# Residue Swaps in a Minibinder Against UPF0178 Protein H0V89_05845

The target is UPF0178 protein H0V89_05845, from Myxococcia; the sequence shown may be one domain of it.

Target sequence: MKIWIDGDGAPGAIKDMLFRAAERRAIDTVIVANRLLNVPRHPRIKAVKVDRGFDVADDWLVANAQPGDLVVTSDVPLAAALVAKGVEALSFRGELFTAANAKVRLAERDRVTEAREAGLVLGGGPPPFDARAGTAFANAFDRWLTAAQRRSST

Starting binder, 89 residues: MLSYVELYRLQRRDPDEAWERVRYYLANGLLRGVNNGEAYRILEKEERIIEAKAARVKDPEERRRAKRRYRRGFLRYFIAKLMVEALSQ

Folding the sequences together gives this model.
Amino acid sequence: MKIWIDGDGAPGAIKDMLFRAAERRAIDTVIVANRLLNVPRHPRIKAVKVDRGFDVADDWLVANAQPGDLVVTSDVPLAAALVAKGVEALSFRGELFTAANAKVRLAERDRVTEAREAGLVLGGGPPPFDARAGTAFANAFDRWLTAAQRRSST
Amino acid sequence: MLSYVELYRLQRRDPDEAWERVRYYLANGLLRGVNNGEAYRILEKEERIIEAKAARVKDPEERRRAKRRYRRGFLRYFIAKLMVEALSQ
């Protein structure tokens, strides 16, 4: 079981929490970005640099994540592709994307897109990351990790 | 025939090839777990939209790059939706 982090756009608070969890709970953790990010020196924490380009990190994550792993990303098309191969995704705001809920999640995205194109919703993107989002993420991650460890221990 | 995951990855590197493969598979009812006919109509509608958007770009080289970019953006979302639809089957 590995944690993969979409480092392009990941808030610092999310990265810090995941790295602390990797150290304390001995979780193999990889962060991927178009720049080589500074990460704690730890045997279980790795930084991977991919080339600049359209969705290069995306392609790399889809190719390398395995069933039972978690990918931390807020990119909905990426999350959908991952769940189709048995890899769950957790947004920076704590929204878990699974095979069971993927259709609903995509339908919700479609409705927001249609509303924005019709002029019914203000703004061009998600609200800024804040402390409530960080707490929601931490709680969702703890729930996911507990469930993943139970699957491993049976 | 490419799997859904292979198609998702192909659209990044070669969106024109991915477009033509998806078109071919949908036109021939070859994608399992999805309504191929409905998906085909959606793809054909988007092709017309993309052609119209690209046609507004004056420089031919810039127009080709824009068309590829528009195709990639749509396919990334479209293939992901098909993959999720196929999970329900």

Every structure and outcome below was computed by a structure prediction model, and none has been tested in the laboratory.

1. The first round made one swap, R76N, in helix 4 of the binder. It scored far below the reference, so the starting design stayed in place. In the reference, R76 lay against the target's D55 and P77 and formed salt bridges with three target acids, D55, D58 and D75. With N76 the model no longer settled on a way for the binder to dock, so there were no new contacts to compare. Asparagine is polar but uncharged, and the likely reason for the drop is that three acids were left without a positive partner.

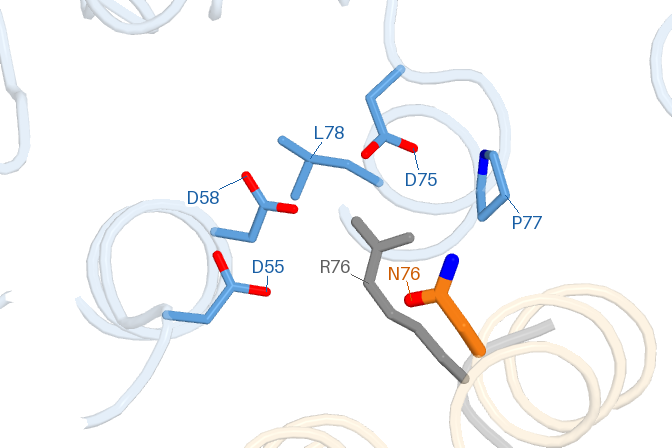
Close-up of R76N with target residues D55, D58, D75, P77 and L78; the old side chain is gray, the new one orange and the target's residues blue. These views use one predicted model apiece and draw its polar contacts as dashes; the discussion ignores those that don't recur across predictions.

2. Round 2 paired R9H, in helix 1, with R76M, in helix 4. The pair fell far below the reference, which was kept. R9 had touched the target's D59, V62 and A63 and made a salt bridge with D59, while R76 had held its three acids. Neither H9 nor M76 came with a docked arrangement the model trusted. Methionine is long enough to reach across a surface but carries no charge, so losing the positive group at 76 probably mattered again. The share that belongs to R9H cannot be separated out.

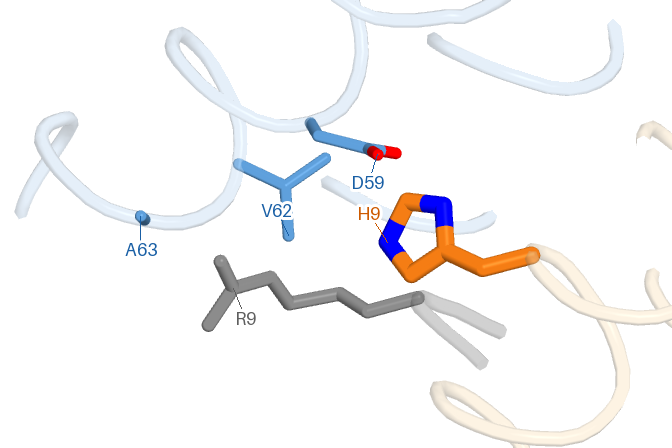
Close-up of R9H with target residues D59, V62 and A63.

3. Round 3 joined K81E and L87Y, both in helix 4. Its score was far under that of the reference, and neither swap was carried forward. K81 had formed a salt bridge with the target's D110, and L87, near the end of the helix, had rested on V83, A84 and A99. The variant had no reliable docked pose. Glutamate would set a negative charge facing the negative D110, a plausible source of repulsion. Tyrosine is also larger and more polar than leucine, and the round does not show which swap did the harm.

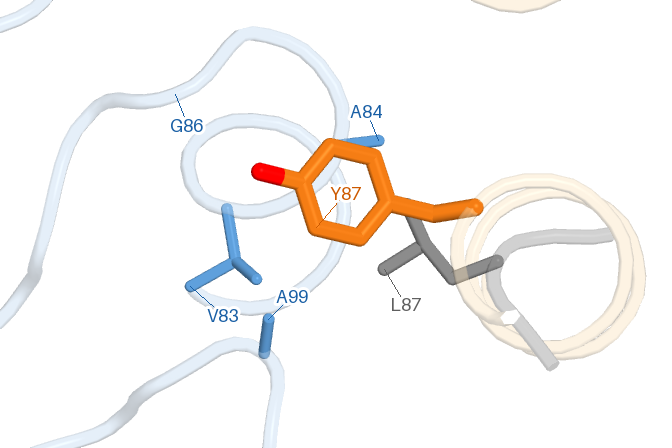
Close-up of L87Y with target residues V83, A84, G86 and A99.

4. Round 4 combined M83L and S88Y at the far end of helix 4. The result was worse than the reference, though not drastically, and the starting design remained the one to beat. M83 had sat against two small target residues, A81 and A84; S88 had no lasting contact with the target. No dependable placement emerged for either new side chain. Leucine is as greasy as methionine, so a loss of nonpolar character does not explain the result, and the contacts do not say which swap was at fault.

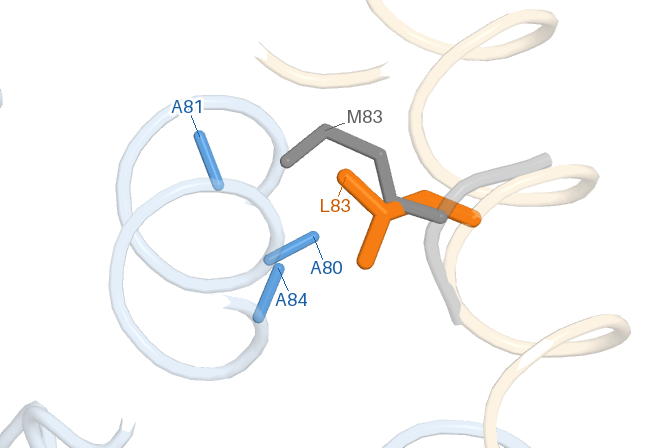
Close-up of M83L with target residues A80, A81 and A84.

5. Round 5 returned to helix 4 with R76L alone. Predicted affinity fell steeply, and R76 was retained. The arginine's neighbors were the same as before: D55 and P77 alongside it, with salt bridges to D55, D58 and D75. The model could not place the leucine version on the target with any certainty. Leucine could in principle suit P77, but it offers nothing to the acids, and an uncharged side chain among them is the probable problem.

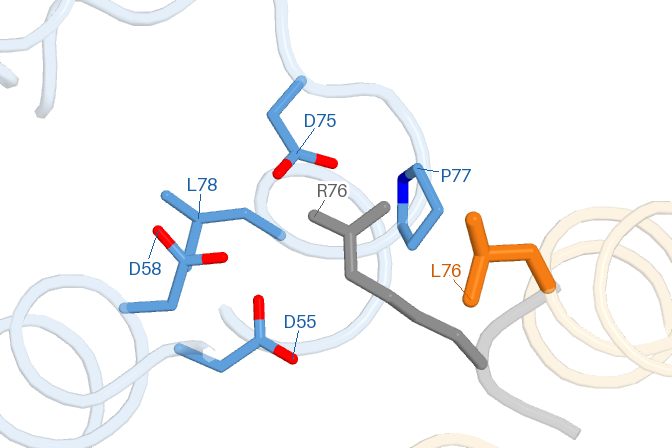
Close-up of R76L with target residues D55, D58, D75, P77 and L78.

6. Round 6 brought together R69F and V84W, both in helix 4. The double variant landed far below the reference and was dropped. R69 had made no steady contact with the target, whereas V84 had nestled among A80, A102, K103 and L106. Once both were changed, the docked position became uncertain. Tryptophan is much bulkier than valine, so crowding at 84 is a reasonable guess, but R69F added a large aromatic of its own and may have contributed.

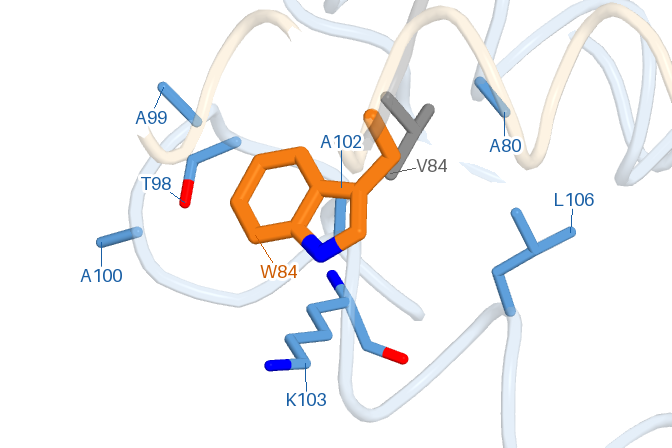
Close-up of V84W with target residues A80, T98, A99, A100, A102, K103 and L106.

7. Round 7 made two swaps, Y8F in helix 1 and K81I in helix 4. It scored below the reference, by a plain rather than a large margin, and the starting design stood. Y8 had lain against the target's V62 and A81, and K81 had bridged to D110. The model gave no trustworthy pose for the pair. Phenylalanine keeps the ring and loses only the hydroxyl, while isoleucine removes the charge that had faced D110. That makes K81I the more obvious suspect, though the round did not test it alone.

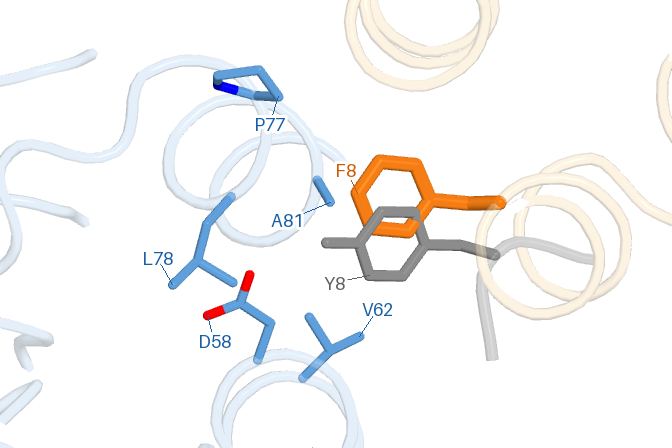
Close-up of Y8F with target residues D58, V62, P77, L78 and A81.

8. Round 8 tried R12K in helix 1. It ranked below the reference, so arginine stayed at 12. R12 had been in contact with the target's F54, D55, V56 and D59, a patch that mixes acids with nonpolar residues, yet it had no salt bridge there. K12 had no settled position. Lysine keeps the positive charge, so loss of charge cannot be the reason, and the contacts leave the drop unexplained.

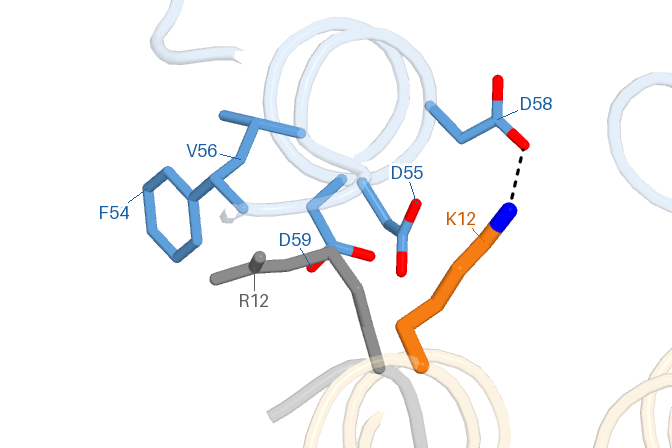
Close-up of R12K with target residues F54, D55, V56, D58 and D59.

9. Round 9 tested R9L in helix 1. It came out level with the reference, and with no gain to carry forward, R9 was kept. Here the docked pose held. R9 had touched D59, V62 and A63 and paired its charge with D59; L9 still touched D59 and V62, but the salt bridge and the contact with A63 were gone. Nearby, the binder's R12 also lost its contact with F54. Leucine's nonpolar fit to V62 may have made up for the missing charge pair.

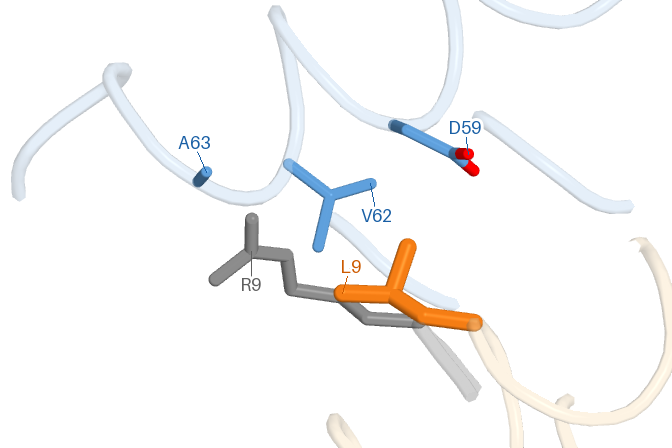
Close-up of R9L with target residues D59, V62 and A63.

10. Round 10 set R72K beside M83F, both in helix 4. Predicted affinity dropped sharply, and the reference was unchanged. R72 had leaned on the target's F54, and M83 on A81 and A84. Neither replacement appeared in a pose the model could stand behind. Phenylalanine is stiffer and wider than methionine and may not suit a surface of small alanines. R72K kept its charge, but its effect is hidden by the pairing.

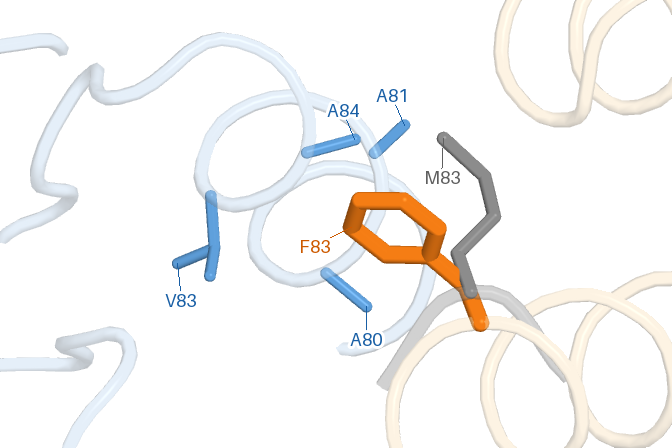
Close-up of M83F with target residues A80, A81, V83 and A84.

11. Round 11 placed two tryptophans, R12W in helix 1 and A80W in helix 4. The outcome was far worse than the reference, and both were discarded. R12 had covered F54, D55, V56 and D59, while the small A80 had sat directly against P77. The binder's placement on the target was lost to confidence. Replacing alanine with the largest side chain where the helix comes close to the target probably caused a clash, though R12W could share the blame.

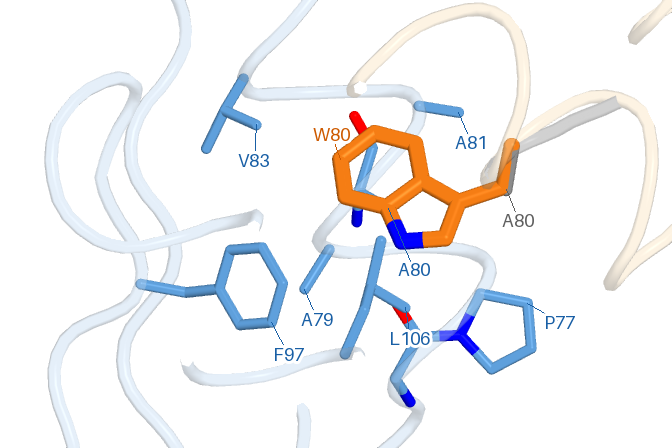
Close-up of A80W, laid onto the earlier design's pose, with target residues V76, P77, A79, A80, A81, V83, F97 and L106.

12. Round 12 examined K81M by itself in helix 4. It fell far short of the reference, and K81 stayed. The lysine's one listed contact was its salt bridge with the target's D110. With methionine there, the model found no docking it could support. Methionine is similar in length but uncharged, so the missing charge opposite D110 is the likeliest cause.

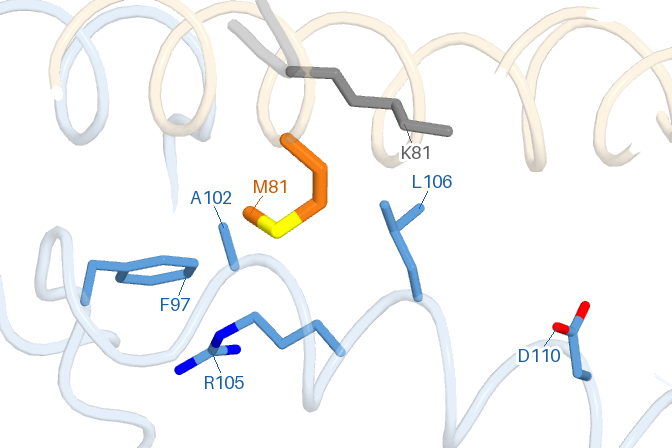
Close-up of K81M with target residues F97, A102, R105, L106 and D110.

13. Round 13 changed R68A in helix 4. It scored far above the reference and became the new one, so A68 was carried forward. Neither the arginine nor the alanine had a steady contact with the target. The only listed difference was elsewhere: the binder's Y8, in helix 1, now also touched D58. That one contact seems too little to account for so large a gain, and the cause remains open.

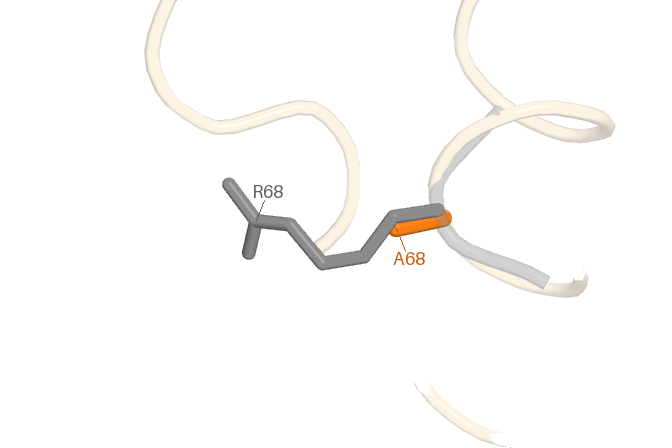
Close-up of R68A, where no target residue is close enough to be drawn.

14. Round 14 added A55S, in helix 3, and R76K, in helix 4, to the R68A design. Predicted affinity rose, and both swaps joined the reference. Residue 55 did not touch the target before or after. K76 still lay against D55 and P77 and kept salt bridges with D55 and D75, giving up only the one with D58. Around it, V5 reached A84, Y8 moved from D58 to P77, and A80 met L106, while Y77 lost its hydrogen bond to D110. Lysine's retained charge probably explains why position 76 tolerated this change, but the gain belongs to the pair.

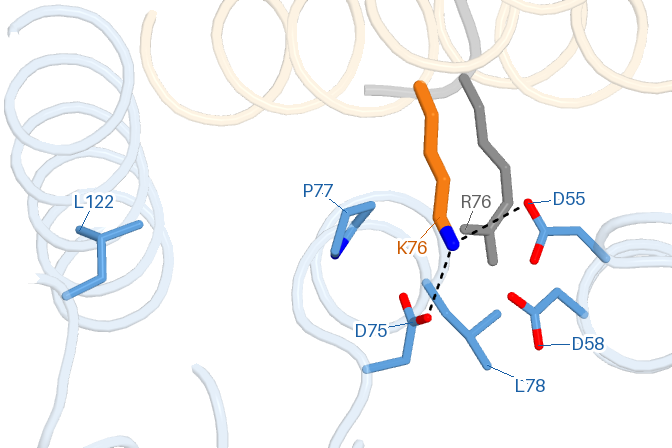
Close-up of R76K with target residues D55, D58, D75, P77, L78 and L122.

15. Round 15 put R12L into helix 1 of that design. It ranked above the reference and replaced it. R12 had touched D55, V56 and D59; L12 kept D55 and D59 and let go of V56. Leucine is smaller and uncharged, so the arginine's charge was evidently not essential here. The contact list, one entry shorter, does not itself show where the improvement came from.

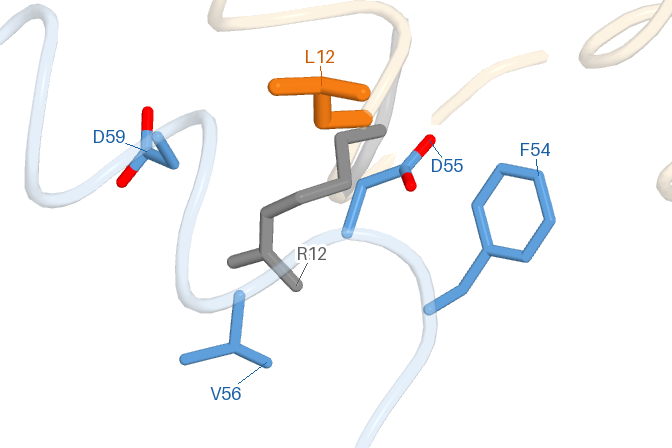
Close-up of R12L with target residues F54, D55, V56 and D59.

The best design overall was therefore the one from round 15, which carries R12L, A55S, R68A and R76K. It was predicted to be far better than the start, with a confident interface.

Final binder: MLSYVELYRLQLRDPDEAWERVRYYLANGLLRGVNNGEAYRILEKEERIIEAKASRVKDPEERRRAKARYRRGFLKYFIAKLMVEALSQ

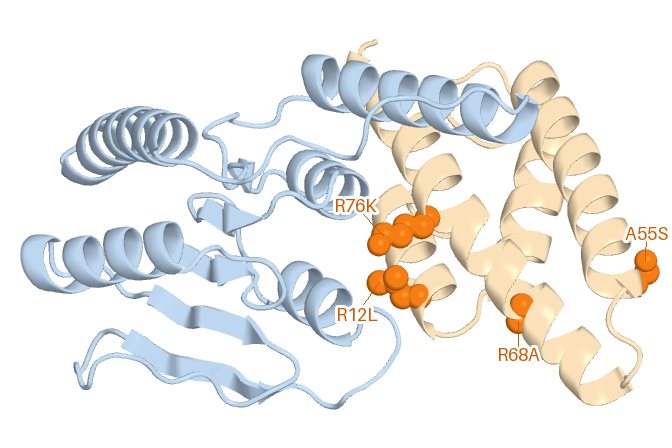
The whole final complex, with the target in pale blue, the binder in pale orange and the side chains that differ from the start as orange spheres.

What this target wants from a binder, as far as the predictions go, is two helices with distinct duties. Helix 4 carries most of the interface, and its charges matter most. Position 76 needs a positive side chain facing D55 and D75: lysine served in a winning pair, while asparagine and leucine each failed alone. Position 81 favors lysine opposite D110, since methionine alone did badly and both rounds with glutamate or isoleucine also lost.

Between and beyond those charges, the predictions favor modest nonpolar side chains against the target's alanines, P77 and L106. In the final model A80, M83, V84 and L87 fill that role. Larger aromatics at these four positions lost every time, but always alongside a second swap, so the warning against bulk is a reasonable caution and not a proven rule. M83L also lost in a pair, which leaves methionine as the safer choice.

Helix 1 is more forgiving in places. Y8 offers an aromatic face to V62, P77 and A81, and its hydroxyl was never tested alone. At position 9, arginine and leucine ranked about equally, so the salt bridge with D59 looks helpful but replaceable. At position 12, leucine was favored over arginine, although lysine had scored lower in the earlier background; charge is not the deciding feature there.

Finally, residues away from the target deserve attention. R68A brought a large predicted gain without touching the target, a reminder that the contact list does not capture everything that shapes a prediction.